# Side-chain recognition between a minibinder and the archaeal protein ANME2D_01094

The target, UPF0201 protein ANME2D_01094 (possibly a single domain of it): MNITVRISALIYPTEVEERVRTAITNLFPIELHLQDFGVPRLYSEGNLESLRKLHMLLREVRILDTARSVLLAGIRGSTTQFSLNKQVAFIGGVNFPAVEESLGSIYVDISAESKEDLLKIIDWLAPQTIDGKPIEEIEL

The starting design, an 82-residue minibinder: GRRFYERWRDLSPEERQRRLRLLLMAALYWRFGDDVPDEVREAAEAFKEEFLEEAEDEDYDSVIEAYSAFNRGLDEALARYR

The two are predicted to dock like this:
């Protein structure tokens, strides 16, 4: 399955760049590139392999119901967009911010070739659950 | 899309506590990294214990306000210890 995963986070003056890097790589073990167009920004593009750690972490933190709702809410065509809390990611956890964070978030864009493929990715990442446990796990 | 606070009210007390612990730990380590002064660590742990015991019955706005106060306390402590 062909998908593009775009990941970014700003580095504000009061933040430590190394911690922002760690926050991202804790969730997405991927090479990061620094871009500085006024406010420094870490950015990367990846594929399905880039999501495998997040797949594991969503189950370890037991946040599948929230994750599914966030992923579905972010759908635009064959793409979904969502945010992850930088501070929580830094310590290895997963949190979907309820309100816009003053120092921004880790922004994630998952683009598939079709909406059907996107929905399969969402079902793989965050399947429907009973009591926080997946009803069915699919493989990709 | 749907607001996260709506699902907060639907979470079990155990799920709320787990998420609050994560947020409090993250706030602490984000500011201090591995070098948390003992005084700050002890104060944060005391707040965590009190806050988590009462969070089961609190509404979302009260929880967010308390979390904001915790963050302000950490910022003040950080400015002191640098």
């Amino acid at each position: 399955m062909n998908i593009t995963v775009r990941i970014s986070a700003l580095i504000y003056p009061t933040e430590v760049e190394e911690r922002v890097r760690t926050a991202i790589t804790n969730l997405f073990p991927i090479e990061l590139h620094l871009q500085d167009f006024g406010v420094p920004r870490l950015y990367s593009e990846g594929n399905l392999e880039s999501l495998r750690k997040l797949h594991m972490l969503l189950r370890e933190v037991r946040i599948l119901d929230t994750a599914r709702s966030v992923l579905l809410a972010g759908i635009r065509g064959s793409t979904t967009q969502f945010s992850l809390n930088k501070q929580v990611a830094f310590i290895g956890g997963v949190n979907f911010p309820a309100v816009e964070e003053s120092l921004g978030s880790i922004y994630v864009d998952i683009s598939a070739e079709s909406k059907e493929d996107l929905l399969k990715i969402i079902d793989w990442l965050a399947p429907q659950t009973i009591d926080g446990k997946p009803i069915e796990e699919i493989e990709l | 899309g749907r607001r996260f606070y709506e699902r907060w009210r639907d979470l079990s007390p155990e799920e709320r506590q787990r998420r609050l612990r994560l947020l409090l730990m993250a706030a602490l380590y984000w500011r201090f990294g591995d070098d948390v002064p003992d005084e700050v660590r002890e104060a944060a742990e005391a707040f965590k214990e009190e806050f988590l015991e009462e969070a089961e019955d609190e509404d979302y706005d009260s929880v967010i306000e308390a979390y904001s106060a915790f963050n302000r306390g950490l910022d003040e402590a950080l400015a002191r210890y640098r």

The site combined nonpolar target residues (V20, V88, F90, I91) with polar ones (E15, R19, K86, Q87). The binder initially met it through helix 1: L22, M25 and A26 lay against target I91, while W30 nestled among target E15, R19, V20, K86, Q87 and F90. All structures were computed, and the effect of each substitution was inferred from the modelled interface rather than measured.

## Design 1: R21E, Y29A, R31H, N71Q

For R21E, Y29A, R31H and N71Q together, the predicted call was much better than the start. The binder shifted, and helix 3 joined the interface. Where N71 had made no steady contact, the longer Q71 hydrogen-bonded to target N85 and Q87. Binder D75 also bonded to target Q87, and I64 reached target A98.

Small A29 sat against target F90, which the tyrosine had only grazed. H31 kept the backbone hydrogen bond to target R19, and position 21 remained outside the interface. No substitution could be credited alone, and all four entered the working design.

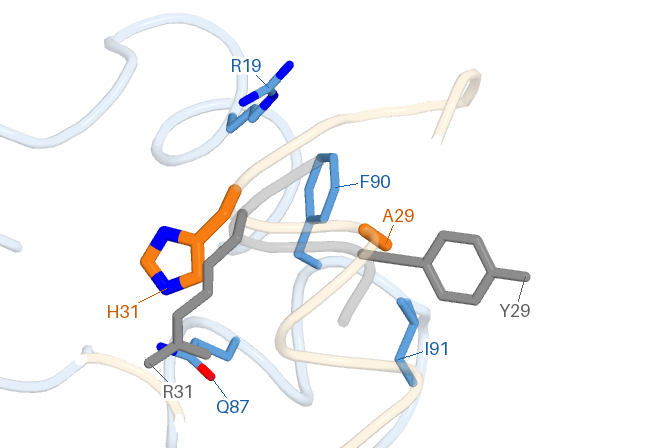
Y29A and R31H near target R19, Q87, F90 and I91, with old side chains gray, new ones orange and target residues blue. Dashes in these pictures mark polar contacts in a single prediction; the description keeps to bonds found in a majority of the models.

## Design 2: R2F, A26V, H31F, Q71L

In the R2F, A26V, H31F, Q71L variant, predicted recognition was far poorer than in the working design. The binder adopted a different pose, with F2 against target I91 and F31 against target L103. V26 met target F90, leaving the alanine's place among target Q87, V88 and I91. L71 could not form glutamine's side-chain hydrogen bonds. The new greasy contacts apparently did not replace the old fit.

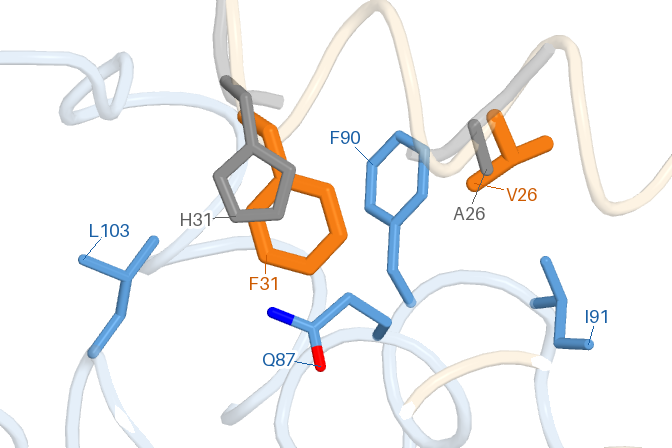
A26V and H31F with target Q87, F90, I91 and L103, the old binder laid onto the new pose.

## Design 3: R2K, M25A, A29F, G33E

Following R2K, M25A, A29F and G33E, the complex was predicted to be far less stable. The binder could not be placed reliably. Positions 2, 25 and 33 had made only glancing contacts, whereas A29 had rested on target F90. Crowding by a phenylalanine there was a plausible but untested cause.

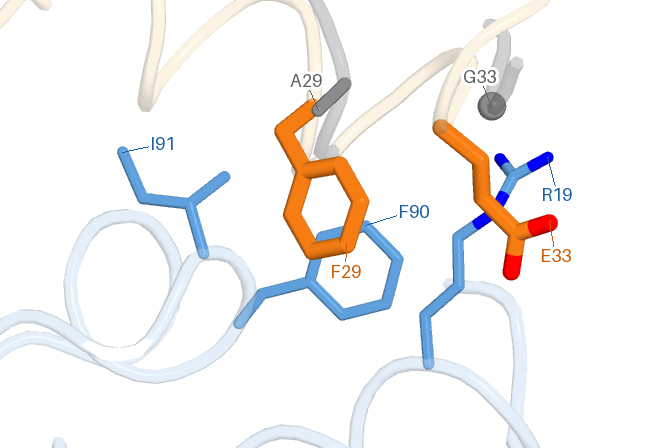
A29F and G33E with target R19, F90 and I91, the variant laid onto the earlier pose.

## Design 4: D61E

The D61E variant looked like a much worse binder in the prediction. Neither acid contacted the target steadily, yet the pose shifted, H31 lost its backbone bond to target R19, and Q71 lost its bonds to target N85 and Q87. The longer side chain may have disturbed the loop preceding helix 3.

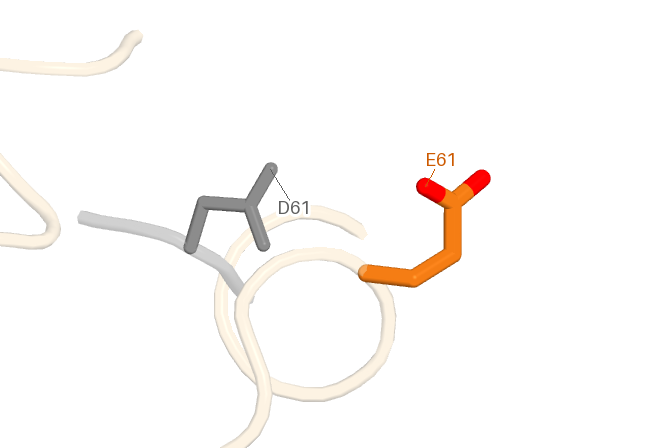
D61E, the old binder laid onto the new pose, with no target residue close enough to draw.

## Design 5: Y5E, A26Y, A29K, I64Q

Following Y5E, A26Y, A29K and I64Q, the binder was expected to hold the target far less tightly. No dependable arrangement emerged. Two alanines that had fitted against the target's Q87–I91 stretch became bulky, and the nonpolar partner of target A98 became polar. Either change could have spoiled the fit.

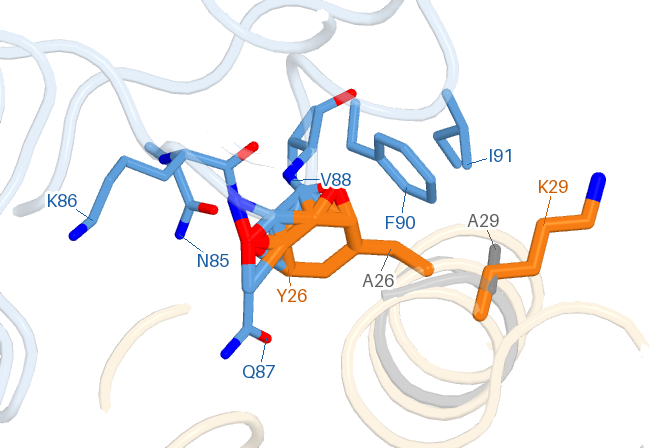
A26Y and A29K beside target Q87, V88, F90 and I91.

## Design 6: D35E

For D35E, the computed call was much worse. This loop position stayed clear of the target, but the pose moved. Binder F4 gained contact with target T66, and R7 formed a salt bridge with target D65. Meanwhile, Q71 lost its bond to target N85, and D75 its bond to target Q87. The exchange seemed unfavorable, although the contacts did not explain what triggered it.

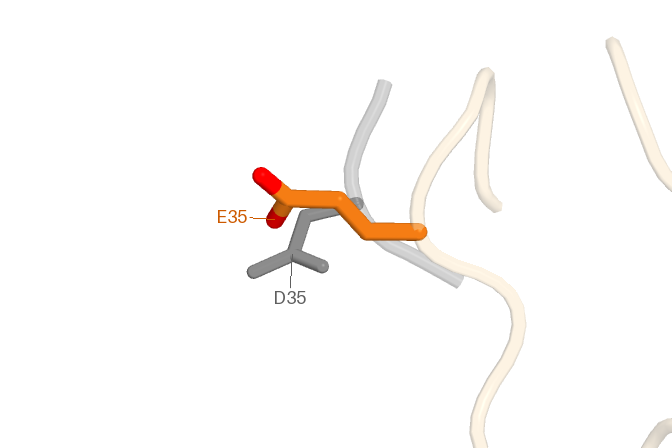
D35E, the old binder laid onto the new pose, with no target residue within drawing range.

## Design 7: L22I

In the L22I variant, predicted recognition improved over the working design. Both isomers only brushed target I91, and the new contact arose elsewhere, between binder Y5 and target S69. Isoleucine branches closer to the backbone and may have subtly altered how helix 1 was seated. L22I was carried forward.

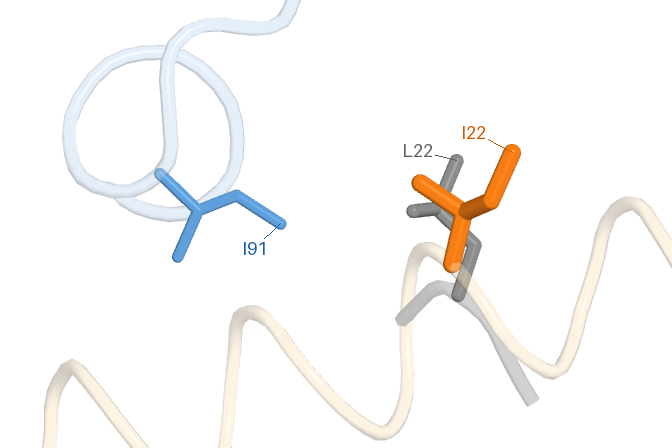
L22I beside target I91.

## Design 8: E65F

Following E65F, the modelled complex was less stable. Phenylalanine lay against target A98, which the glutamate had scarcely reached. The added contact brought no benefit, perhaps because so small a partner could bury little of an aromatic ring.

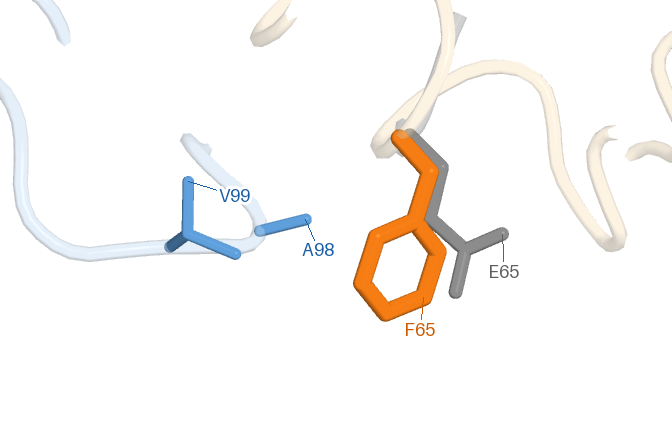
E65F near target A98 and V99.

## Design 9: H31Q

The H31Q variant looked, by prediction, like a much worse binder. In the working design, H31 lightly touched target R19 and Q87. Q31 made a backbone hydrogen bond to target R19, but binder Q71 lost its hold on target N85 and Q87. The histidine ring may have helped to maintain that neighboring polar network.

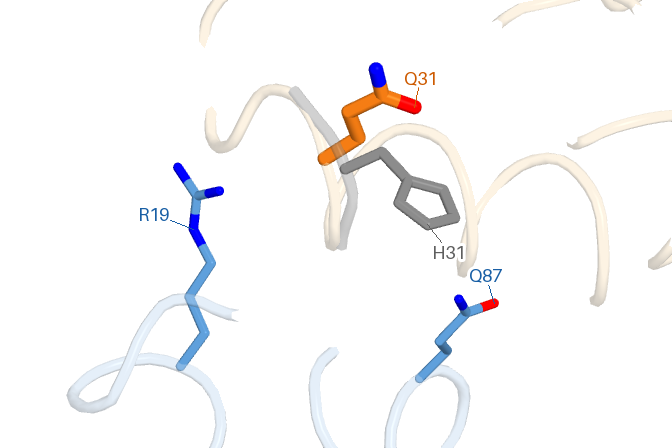
H31Q near target R19 and Q87.

## Design 10: F4N, F32M, E65M, Q71L

Following F4N, F32M, E65M and Q71L, binding was predicted to be far weaker. The binder's position became uncertain. F4 had made a backbone bond to target S69, while positions 32 and 65 had been marginal. Leucine removed the amide with which Q71 bonded to target N85 and Q87, a likely but unisolated contributor.

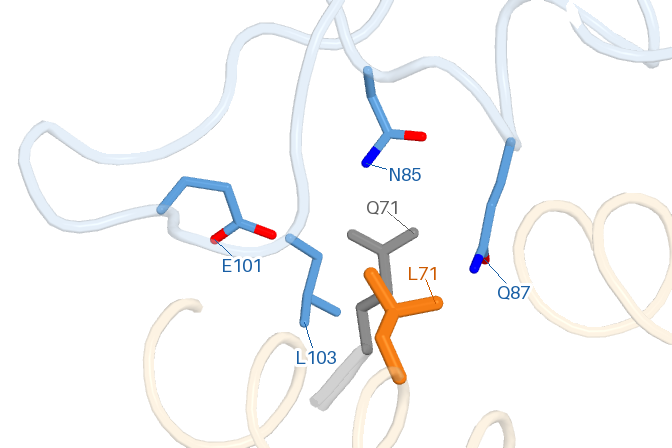
Q71L with target N85, Q87, E101 and L103, the variant laid onto the earlier pose.

## Design 11: A26Y, I64M, R72H, D75I

For A26Y, I64M, R72H and D75I, the predicted call was much worse. The modelling settled on no trustworthy complex. Tyrosine probably overfilled the space beside target Q87, V88 and I91, and I75 could not replace the aspartate's bond to target Q87. Methionine also altered the side chain facing target P97 and A98, whereas R72 had had no steady partner.

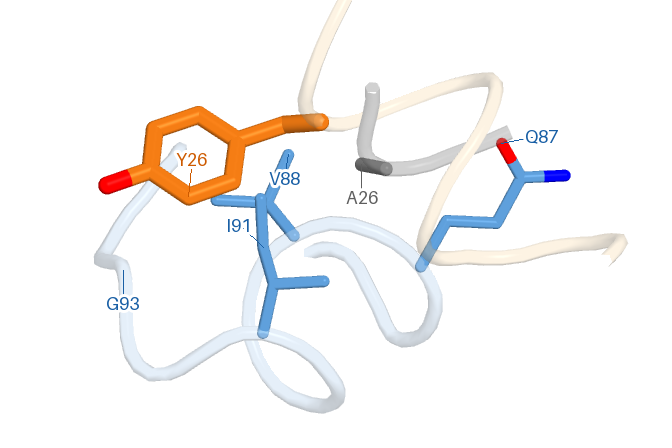
A26Y with target Q87, V88, I91 and G93, the variant laid onto the earlier pose.

## Design 12: F4E, Y5F, S68N, R72E

In the F4E, Y5F, S68N, R72E variant, computed recognition was far poorer. F5 still lay along target S69, but E4 lost the backbone bond to that residue. N68 lost the serine's bond to the target A98 backbone, and Q71 its bond to target Q87. Position 72 stayed out of contact. The combined loss of hydrogen bonds offered a plausible explanation.

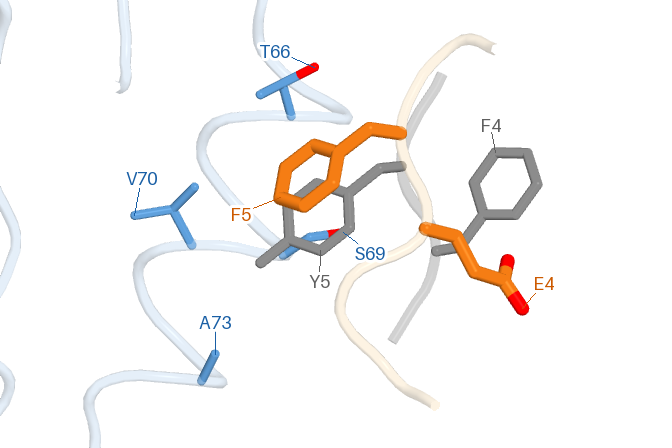
Y5F and F4E along target T66, S69, V70 and A73.

## Design 13: Y5V, L23K, I64A, S68P

Following Y5V, L23K, I64A and S68P, the complex was predicted to be less stable. The smaller V5 lost contact with target S69 and V70, and A64 withdrew from target P97. P68 met target V99 but lacked the hydroxyl that had bonded to the A98 backbone. K23 remained peripheral, as the leucine had been, and Q71 lost its bond to target Q87.

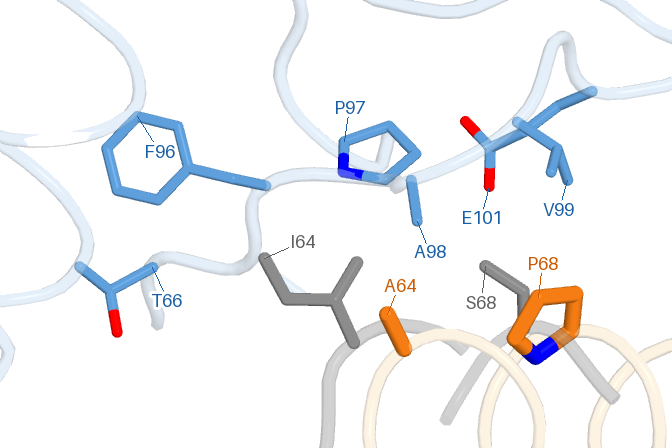
I64A and S68P near target T66 and the F96–E101 loop.

## Design 14: H31R

The H31R variant was modelled as a much worse binder. Restoring the original arginine left only a faint contact with target R19, and binder Q71 again lost target N85 and Q87. Charge repulsion from R19 could not be the whole explanation, since neutral glutamine had done the same. Histidine's compact ring seemed the more likely requirement.

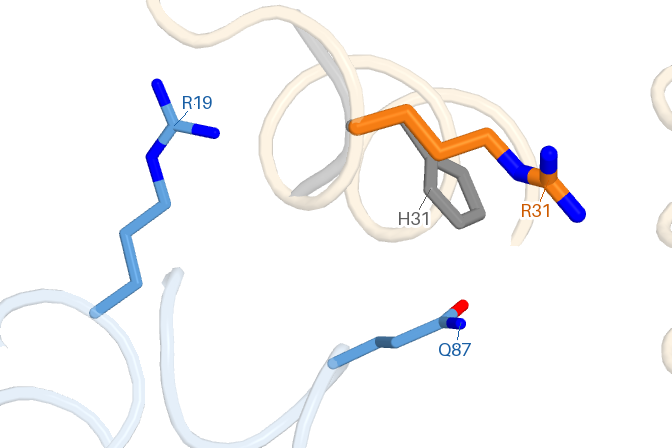
H31R near target R19 and Q87.

## Design 15: R2A, L23H, A27S, I64L

Following R2A, L23H, A27S and I64L, the binder was expected to bind more tightly. H23 settled against target N95, a polar neighbor that leucine had only skimmed. L64 kept target A98 and exchanged P97 for T66. S27 remained at the margin of target Q87, and position 2 made no steady contact. Positions 23 and 64 were the likelier contributors, and all four substitutions joined the working design.

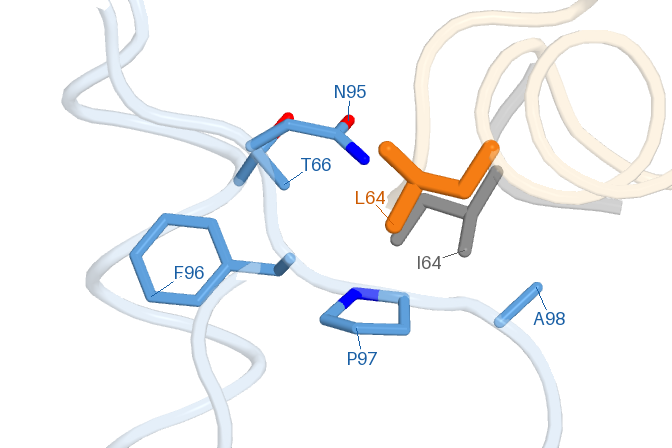
I64L among target T66, N95, F96, P97 and A98.

## Design 16: I22L

For the reversion I22L, the predicted call was much worse. Leucine made fuller contact with target I91, but H31 lost its backbone bond to target R19, and D75 its bond to target Q87. Isoleucine was thus favored in two backgrounds, apparently for its effect on the wider interface.

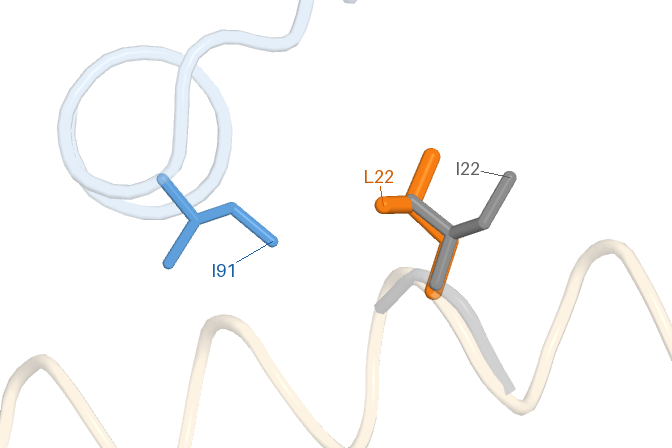
I22L beside target I91.

## Design 17: E65V

In the E65V variant, predicted recognition was about equal to that of the working design. Valine lay against target A98, as glutamate now did, while binder R3 lost contact with target A73. The charge seemed dispensable here, although the larger phenylalanine had been unfavorable. E65 was retained.

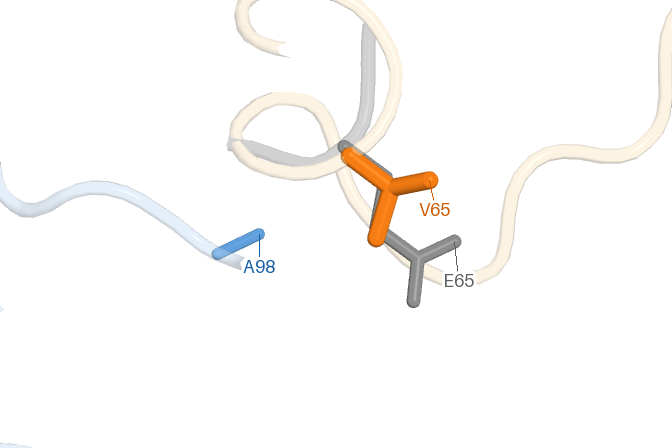
E65V beside target A98.

## Design 18: F4Y

Following F4Y, the modelled complex was about equally stable. Tyrosine preserved the backbone bond to target S69 and added contact with target D65, without evident benefit. The extra hydroxyl seemed immaterial, and F4 stayed.

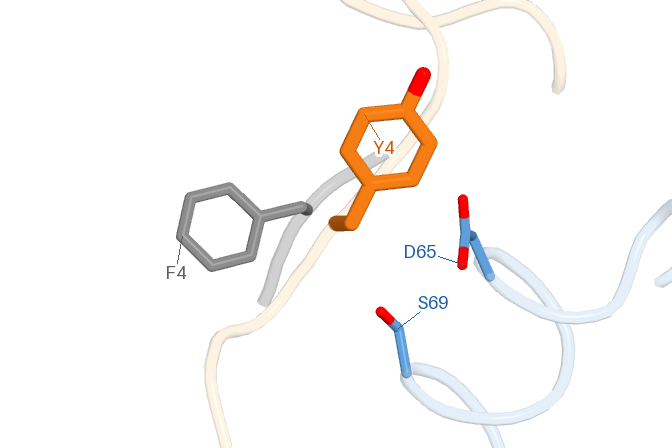
F4Y near target D65 and S69.

## Design 19: H23D

The H23D variant looked like a much worse binder in the model. Aspartate hydrogen-bonded to target N95, and binder E6, L64 and Y67 gained contacts. However, R3 left target A73, H31 lost its backbone bond to target R19, and Q71 no longer lay against target Q87. A short, charged side chain apparently could not replace the ring without rearranging the interface.

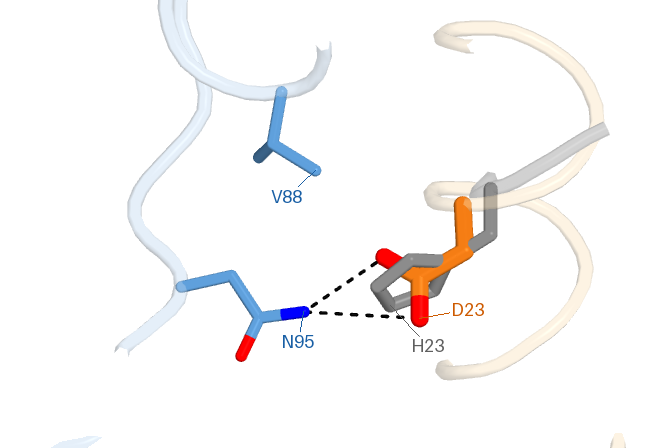
H23D near target V88 and N95.

## What the target wants from a binder

Design 15 was the best overall, predicted to bind far better than the start and with a confidently modelled interface. It combined R2A, R21E, L22I, L23H, A27S, Y29A, R31H, I64L and N71Q.

Its sequence: GARFYERWRDLSPEERQRRLEIHLMASLAWHFGDDVPDEVREAAEAFKEEFLEEAEDEDYDSVLEAYSAFQRGLDEALARYR

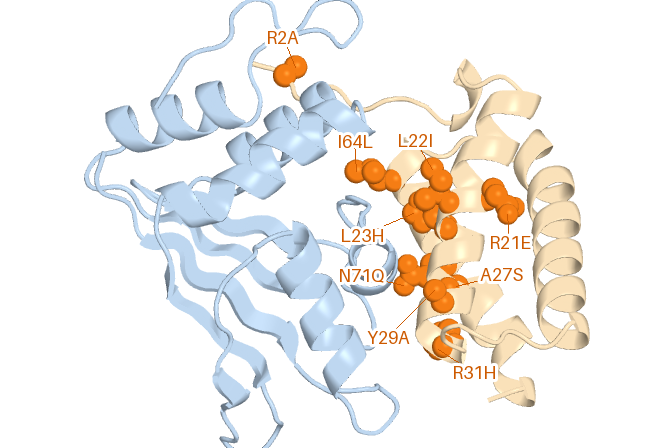
The final complex, with the target pale blue, the binder pale orange and side chains differing from the start as orange spheres.

On helix 1, the predictions favored isoleucine at 22 and histidine at 23 and 31, each supported by single substitutions. W30, never varied, spanned the patch around target R19 and F90. Alanines at 26 and 29 fitted the target's Q87–I91 stretch, although larger residues were tried only in combinations.

On helix 3, the predictions favored a nonpolar residue at 64 against target T66 and A98, with polar partners nearby, again on evidence from combined changes. S68 bonded to the target A98 backbone and D75 to target Q87. Q71 finally bonded to target N85 and E101 while resting against Q87. At the N-terminus, aromatic residues at 4 and 5 lay along target S69.

The predictions disfavored phenylalanine at 65, aspartate at 23, and lengthening the loop aspartates at 35 and 61. Above all, they disfavored changes that gained a local contact while loosening the binder's polar network around target N85 and Q87.